Researcher: The target is the phosphatase NudJ from Pseudomonadota, or possibly one domain of it.

Target sequence: MIWTPHVTVAAVAEENGRFLLVEEVVDGRRCFNQPAGHWDPGETLLEAVTRETLEETGHFFRPEYLTGIYHWEYPAKNLTYLRFAFGGHLGTRDTSRALDAGIIGPVWLTPEEMAAREGEMRSVMVQRCMADYRAGQRYPLELLHMV

Starting minibinder, 67 residues: MSFLNVDFDDPESFALFLLSIFLKMERRRGKSKEFDPERAREFIEKILAEYFPDDPEERKEVLRRLF

Predicted complex (target, then binder):
């Protein structure tokens, strides 16, 4: 068996001082995450993050830059996550399609609300991606090449 | 300058990006029903109209070429 990391994408989107998160049920527990999911075979990273955001919130997400690339180790399980977090802008929400199974829906939280509800975040990555976005951390999408 | 196979300033490139996403979303649902070119066209036009509001004839031509 060849070791492989979990490569994921996430959308960091802010409107009027509030951040778009998704409320979801994972293992019977409600939690918040950015719109996010695995990079699947046959798609680019940009397609993945736009697709996940549509599927989980109904919003089109136009990725405009990388906020960062984050390596996270899940202790005791030998699981490695590599998250590509994108900043960008949302289009109008389309509610004509059902959201993915396990998704309760989009929620908009301020950084203060996110801090007060830290125990409800899916992982430390949620706060970290938001904090780096707020600090102005951005890298050009031209860093990503399709060869 | 665009990269990763999409130029968001070009309506045709944007439309192809949206078509790719629509097809992936339909495939991931695991259902054989409801892959309908008309639904794909409606999905793409709704988003293109938001991003290219002043270019209705170009949007029409792009959709005609795709469908």
């Amino acid at each position: 068996m060849i070791w492989t990391p979990h490569v994921t994408v996430a959308a960091v989107a802010e409107e009027n001082g509030r951040f778009l998160l998704v409320e979801e049920v994972v293992d019977g527990r409600r939690c918040f995450n950015q719109p996010a999911g695995h990079w699947d075979p046959g798609e680019t990273l940009l397609e993945a993050v736009t697709r996940e955001t549509l599927e989980e919130t109904g919003h089109f997400f136009r990725p405009e830059y990388l906020t960062g690339i984050y390596h996270w180790e899940y202790p005791a399980k030998n699981l490695t996550y590599l998250r590509f977090a994108f900043g960008g802008h949302l289009g109008t929400r389309d509610t004509s399609r059902a959201l993915d199974a396990g998704i309760i829906g989009p929620v908009w939280l301020t950084p203060e609300e996110m801090a007060a509800r830290e125990g409800e975040m899916r992982s430390v990555m949620v706060q970290r991606c938001m904090a780096d976005y707020r600090a102005g951390q951005r890298y050009p999408l031209e860093l990503l090449h399709m060869v | 300058m665009s990269f990763l196979n999409v130029d968001f300033d070009d309506p045709e490139s944007f439309a192809l990006f949206l078509l790719s996403i629509f097809l992936k979303m339909e495939r991931r649902r695991g259902k054989s029903k409801e892959f309908d070119p008309e639904r794909a066209r409606e999905f793409i036009e709704k988003i293109l109209a938001e991003y290219f509001p002043d270019d209705p004839e170009e949007r029409k031509e792009v959709l005609r070429r795709l469908f």

How does this design sit on the target?

Modeller: Every structure and binding outcome here is computed rather than measured. The binder's first helix lies against a target helix. Binder F17 meets target L46, E47, T50 and F60, while binder I21 and M25 continue along that surface to target L54 and E55. Binder F14, L18, I47 and Y51 also gather around target F60. At the edges, binder F8 rests on target R62 and P63, binder E50 hydrogen-bonds to target T92, and binder E26 forms a salt bridge with target R97.

Researcher: With that as the incumbent, what do the binder mutations M1G, I21V and M25L do?

Modeller: Predicted affinity is about the same, so the incumbent stays. Position 1 has no stable contact either way. In helix 1, valine keeps isoleucine's contacts with target E47, T50 and R51, and leucine keeps methionine's with target R51, L54 and E55. Both remain nonpolar, suitable for lying against the carbon stems of charged side chains.

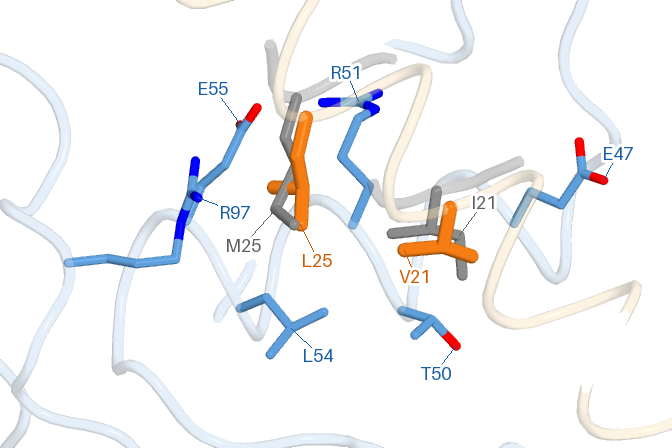
M25L and I21V beside target E47, T50, R51, L54 and E55, with old side chains gray, new ones orange and target residues blue. Here and below, any dashes link polar atoms that lie close in one sampled model; the text counts only contacts that most of the models share.

Researcher: What about L4P with K24Q?

Modeller: Predicted affinity rises, and this mutant becomes the incumbent. Proline in the binder's opening loop keeps target M146 but gives up L46 and L144. In helix 1, glutamine loses lysine's salt bridge to target E47, hydrogen-bonds to the backbone of target P41 instead of G42, and meets target R51. Proline may stiffen the loop, or a neutral side chain may sit more easily beside arginine, but neither mutation can be credited alone.

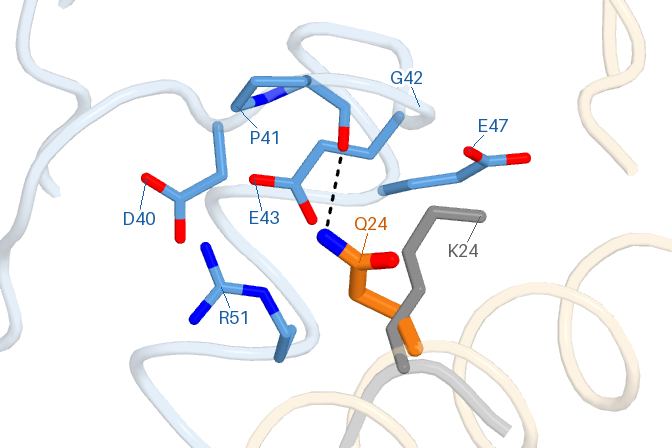
K24Q near target P41, G42, E43, E47 and R51.

Researcher: Carrying those two forward, what happens with I21V and E50D?

Modeller: The mutant is about level with the incumbent in silico and is not kept. Valine again covers target E47, T50 and R51. In helix 2, the shorter aspartate retains a hydrogen bond to target T92, though not glutamate's backbone bond or its close fit against target G91 and T92.

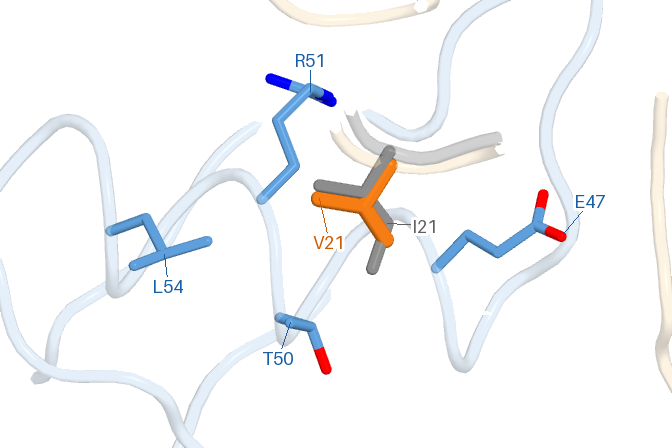
I21V against target E47, T50, R51 and L54.

Researcher: And F8Y, F17L and E50T?

Modeller: Predicted affinity falls sharply. Binder F17 spans target L46, E47, T50 and F60, whereas leucine only grazes E47 and F60. Threonine loses the hydrogen bonds to target T92, and tyrosine trades target P63 for F60. Two separate patches loosen, so the blame may be shared.

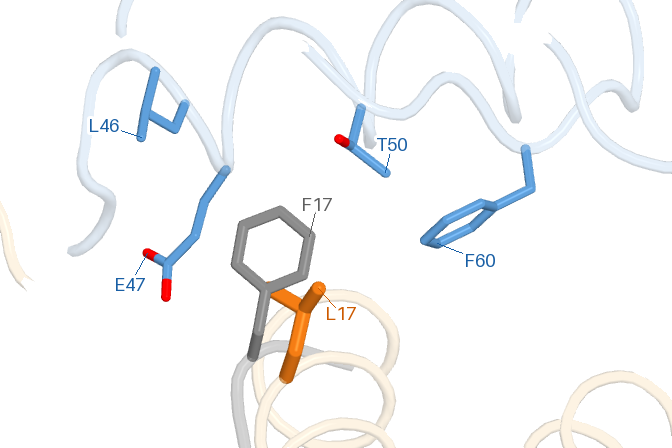
F17L among target L46, E47, T50 and F60.

Researcher: How do F8L, F14L and E50D fare?

Modeller: They underperform in silico. Binder L8 keeps target R62 but loses P63, while binder L14 in helix 1 still reaches target F60. Aspartate preserves the hydrogen bonds to target T92. The likelier cost is replacing broad aromatic rings with smaller leucines.

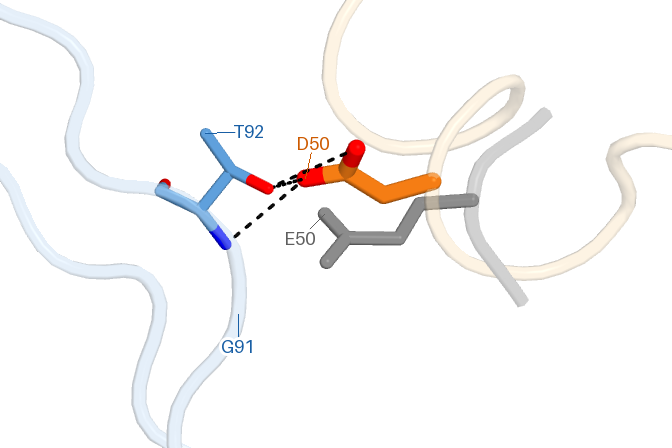
E50D beside target G91 and T92.

Researcher: What comes of M25L with Y51F?

Modeller: The pair is expected to reduce affinity. Leucine now contacts only target E55, losing R51 and L54. In the incumbent, Y51 of helix 2 hydrogen-bonds to the backbone of target G91. Phenylalanine has no hydroxyl for that, although it lies against target F60, R62, H89 and G91. Binder Q24 also lets go of target P41 and E43, so several losses could contribute.

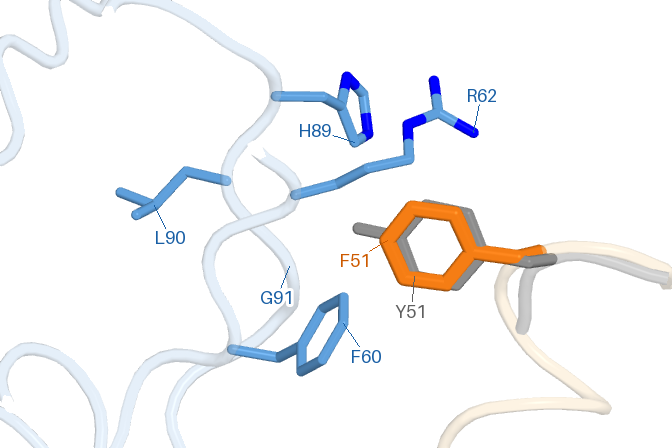
Y51F with target F60, R62, H89, L90 and G91.

Researcher: Suppose the mutations are Q24K and E50D.

Modeller: Predicted affinity falls. The restored lysine bonds to the backbone of target G42 instead of P41 and loses glutamine's contact with target R51. Aspartate still hydrogen-bonds to target T92. This suggests that glutamine suits binder position 24 better, although the mutation is again not isolated.

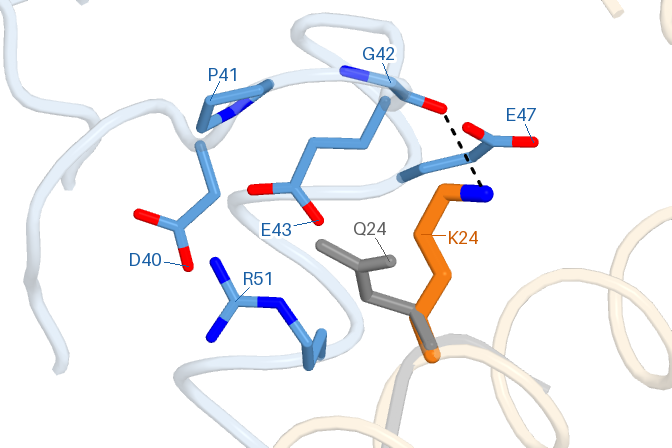
Q24K near target P41, G42, E43, E47 and R51.

Researcher: What about L18T and E50R?

Modeller: That mutant underperforms badly in silico. In helix 1, threonine hardly reaches target F60, which leucine sits against. Arginine merely brushes target T92, with the hydrogen bonds gone. A polar group is probably a poor neighbour for the aromatic ring, and arginine cannot accept hydrogen bonds as a carboxylate does.

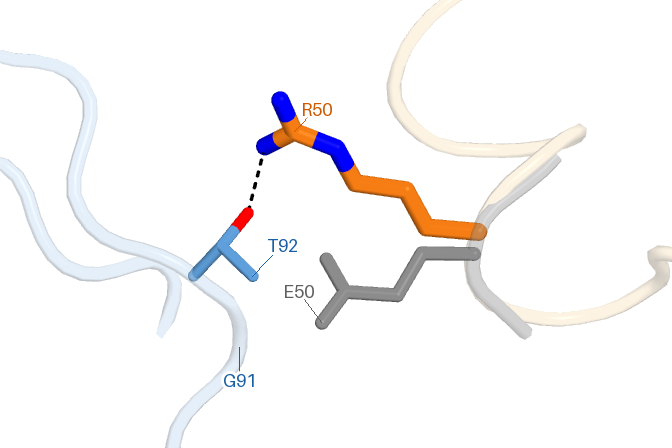
E50R beside target G91 and T92.

Researcher: And S2K, F8L and Y51F together?

Modeller: They are expected to reduce affinity. Loop position 2 has no lasting contact before or after. Binder L8 gains a backbone hydrogen bond with target R62 but again loses target P63. Binder F51 touches target F60, R62 and G91 without tyrosine's hydrogen bond. Either loss could matter.

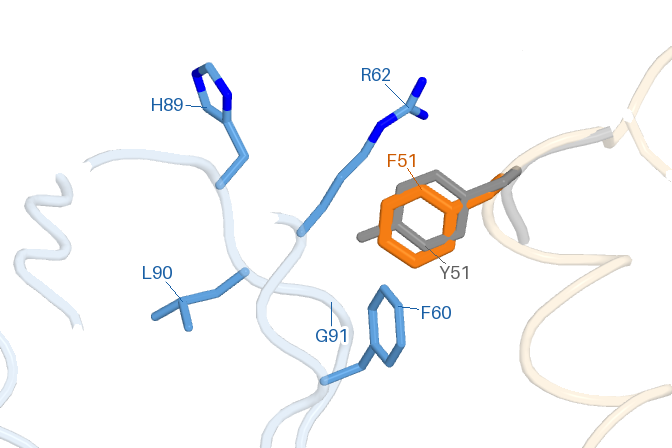
Y51F among target F60, R62, H89, L90 and G91.

Researcher: What do F8W, I21A and R27K give?

Modeller: A large fall in predicted affinity. Alanine scarcely reaches target E47, T50 and R51, the surface isoleucine covers. Tryptophan, despite its size, keeps target R62 but not P63, and lysine in helix 1 drops arginine's faint contact with target G42. Binder F17 also loses target F60, and binder K46 its salt bridge to target D94. Too little bulk at position 21 is one plausible cause.

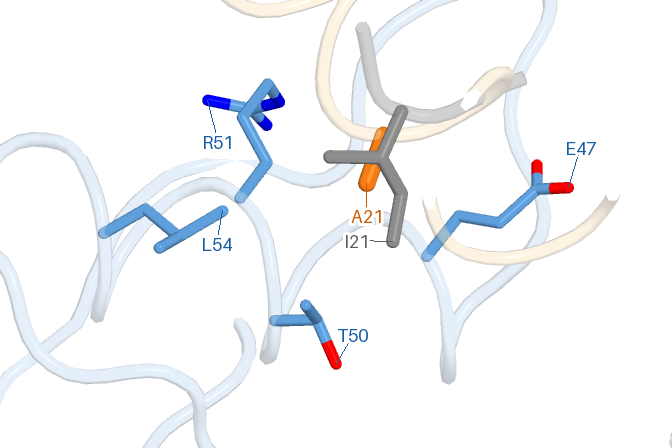
I21A facing target E47, T50, R51 and L54.

Researcher: How does N5K with F17L compare?

Modeller: It underperforms the incumbent by a wide margin in silico. Loop position 5 only exchanges a glancing contact with target L144 for one with E142. Binder L17 keeps target E47 but loses L46, T50 and F60, and binder F8 slips off target P63. Both mutants containing F17L fare very poorly, which suggests that leucine cannot fill the ring's place.

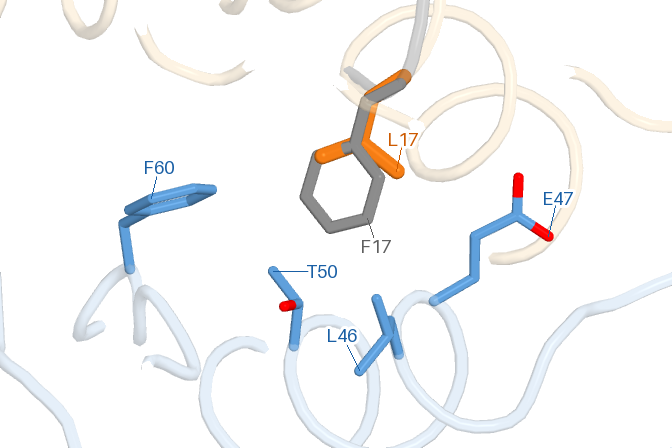
F17L with target L46, E47, T50 and F60.

Researcher: And N5K with I21D?

Modeller: Predicted affinity falls steeply. The binder cannot be placed reliably, so there are no new contacts to read. Aspartate would put a negative charge where isoleucine lies against target E47, T50 and R51. Shielding that charge from water next to a glutamate is probably costly.

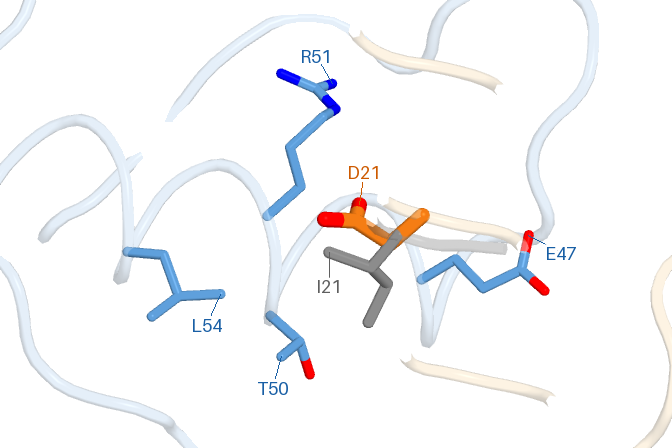
I21D laid onto the earlier design's pose, near target E47, T50, R51 and L54.

Researcher: What happens with V6M and E26Y?

Modeller: They are expected to reduce affinity greatly. In the opening loop, valine only skims target L46, while methionine engages target L46 and P63 and makes a backbone hydrogen bond with target R62. But the pose shifts: binder F8 loses target R62 and P63, and binder F17 loses target L46. In helix 1, tyrosine removes the salt bridge to target R97. Methionine may be displacing useful neighbours, though the lost charge could matter too.

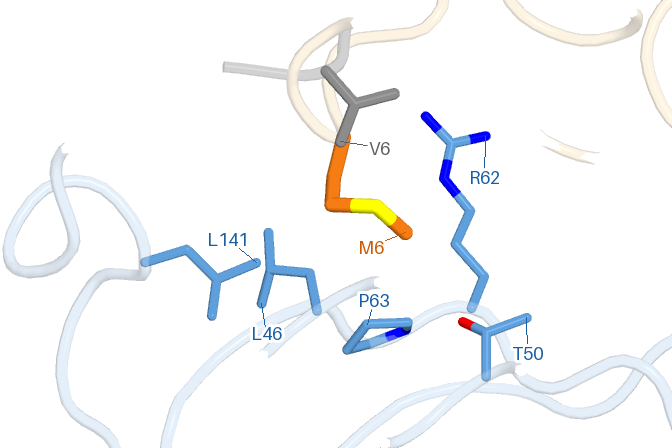
V6M near target L46, T50, R62, P63 and L141.

Researcher: What about F17Y and E26K?

Modeller: This mutant underperforms in silico. Tyrosine keeps target L46, E47 and T50 and adds hydrogen bonds to the L46 backbone and to T50, but loses target F60. Lysine abandons the salt bridge with target R97, whose charge it now shares. The fall is smaller than in the F17L mutants, consistent with a preference for a ring, although the accompanying mutations differ.

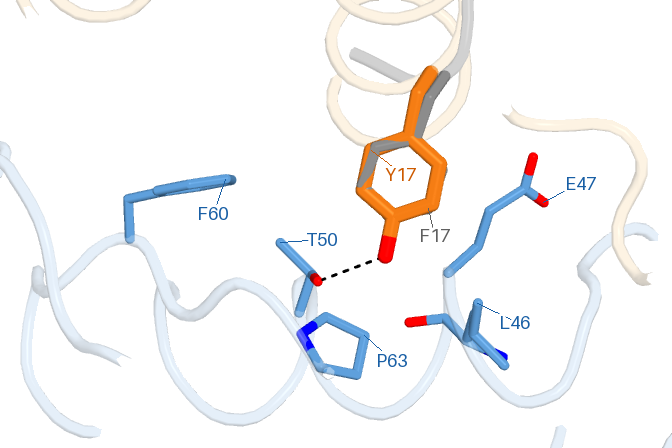
F17Y among target L46, E47, T50, F60 and P63.

Researcher: How do I21S, F43V and E50N do?

Modeller: Predicted affinity falls a long way, and no trustworthy arrangement of the complex emerges. In the incumbent, I21 covers target E47, T50 and R51, F43 in helix 2 meets target L54, and E50 bonds to target T92. A small polar serine, a shorter valine and an uncharged asparagine could weaken all these patches at once.

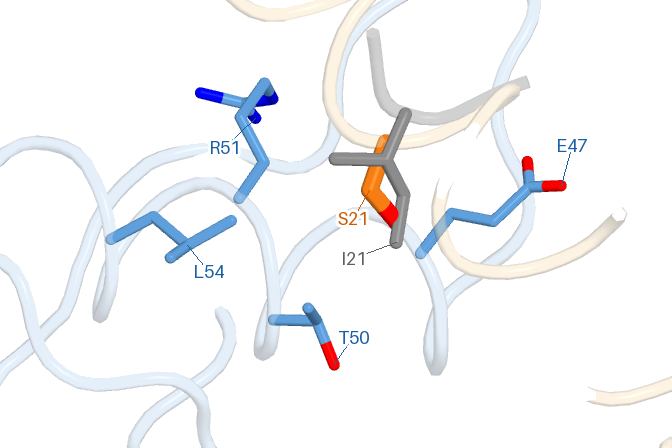
I21S with target E47, T50, R51 and L54.

Researcher: And F17D with R39M?

Modeller: The pair strongly underperforms in silico. Aspartate holds none of phenylalanine's contacts with target L46, E47, T50 and F60, and binder F8 loses target P63. Methionine in helix 2 removes a positive charge close to target R97, but any relief is apparently outweighed by losing the ring.

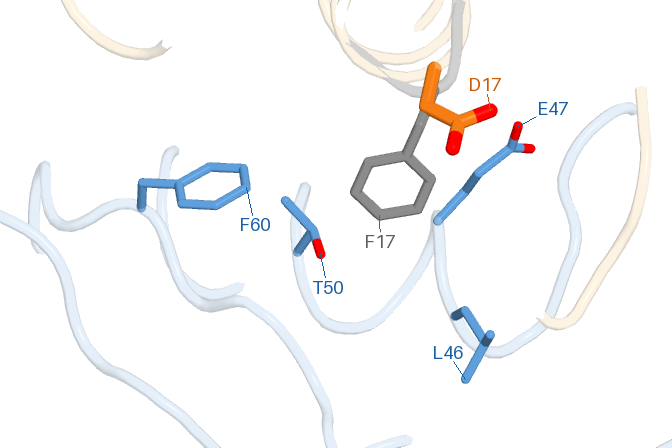
F17D facing target L46, E47, T50 and F60.

Researcher: What do L18A, E50D and Y51F do?

Modeller: They outperform the incumbent in silico, and all three are carried forward. Alanine still touches target F60, and aspartate keeps glutamate's contacts with target G91 and T92, hydrogen bonds included. Phenylalanine gives up tyrosine's hydrogen bond but settles against target F60, R62, L90 and G91. Binder F8, F14 and I21 gain target L46, R62 and F60 respectively, while binder Q24 loses target P41, E43 and R51.

E50D and Y51F each appear in underperforming mutants, so neither is a dependable gain. Perhaps the small, nonpolar alanine lets its neighbours close around target F60, but the result belongs to the combination.

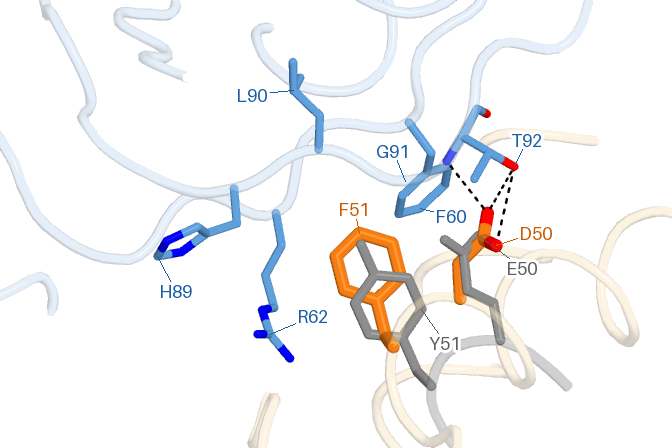
Y51F and E50D beside target F60, R62, L90, G91 and T92.

Researcher: On that incumbent, what about M1G and I47V?

Modeller: Predicted affinity hardly moves, and the incumbent stays. Glycine brushes target V147, where methionine has no stable contact. In helix 2, valine reaches target F60 as isoleucine does, so the extra carbon seems dispensable.

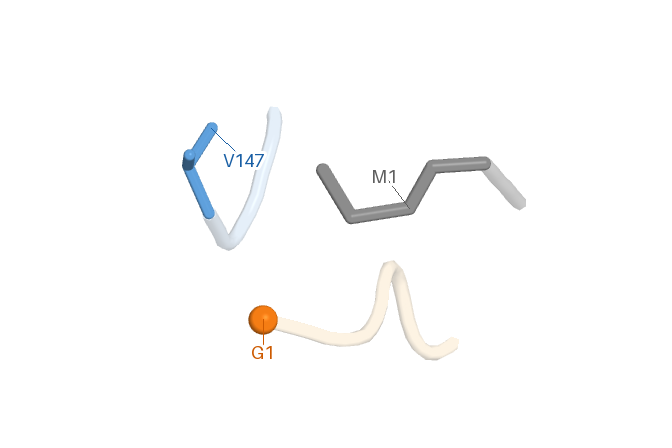
M1G near target V147, with the old binder laid onto the new pose.

Researcher: And M25L with K31R?

Modeller: They are expected to leave affinity about unchanged, and are not adopted. Leucine matches methionine's current contacts with target L54, E55 and R97. Loop position 31 keeps its positive charge and has no persistent target contact with either side chain.

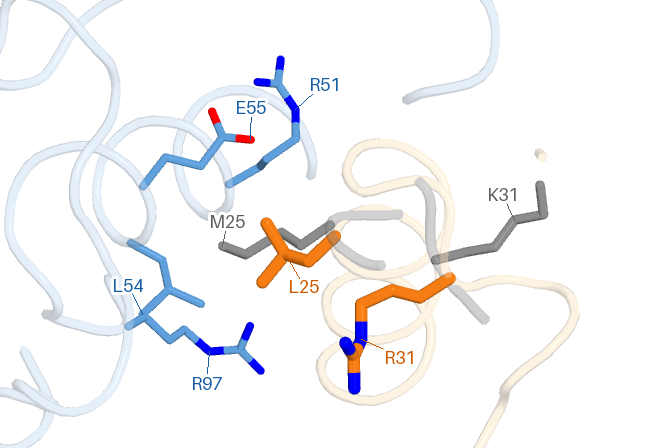
M25L and K31R with target R51, L54, E55 and R97.

Researcher: Which design is best overall?

Modeller: The one carrying L4P, L18A, K24Q, E50D and Y51F. It outperforms the start in silico, and its interface is predicted with confidence.

Final sequence: MSFPNVDFDDPESFALFALSIFLQMERRRGKSKEFDPERAREFIEKILADFFPDDPEERKEVLRRLF

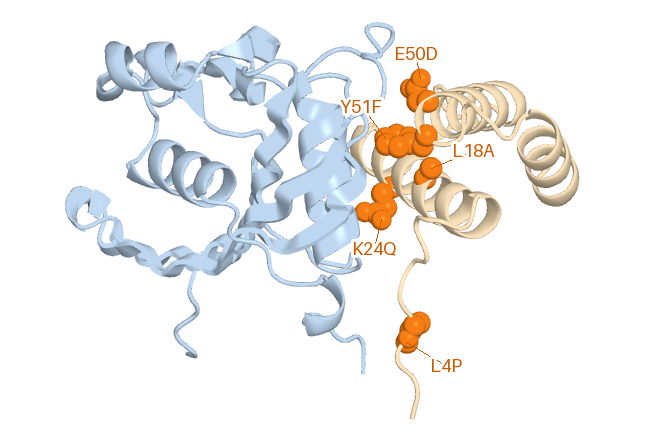
The whole final complex, with the target pale blue, the binder pale orange and side chains that differ from the start as orange spheres.

Researcher: So what does this target want from a binder?

Modeller: The predictions favor a nonpolar core over target F60 and the helical face from target L46 to E55, though mutations come in groups, so single-position preferences are inferences. Binder position 17 does best with phenylalanine, and 21 with isoleucine or valine. Binder F14, F43 and I47 surround target F60, with valine tolerated at 47, while binder F8 covers target L46, R62 and P63. Methionine or leucine can serve at binder position 25. Binder A18 and F51 are favored together, alongside D50.

Around the rim, they favor an acidic side chain at binder position 50 to hydrogen-bond with target T92, and glutamate at 26 opposite target R97. Neutral polar S20 and Q24 in the final binder hydrogen-bond to target E47.

They argue against leucine or aspartate at binder position 17, very small or polar side chains at 21, replacing F8, and removing the negative charge at 26 or 50. They also disfavor adding contacts at the edge when the core aromatic residues lose theirs in exchange.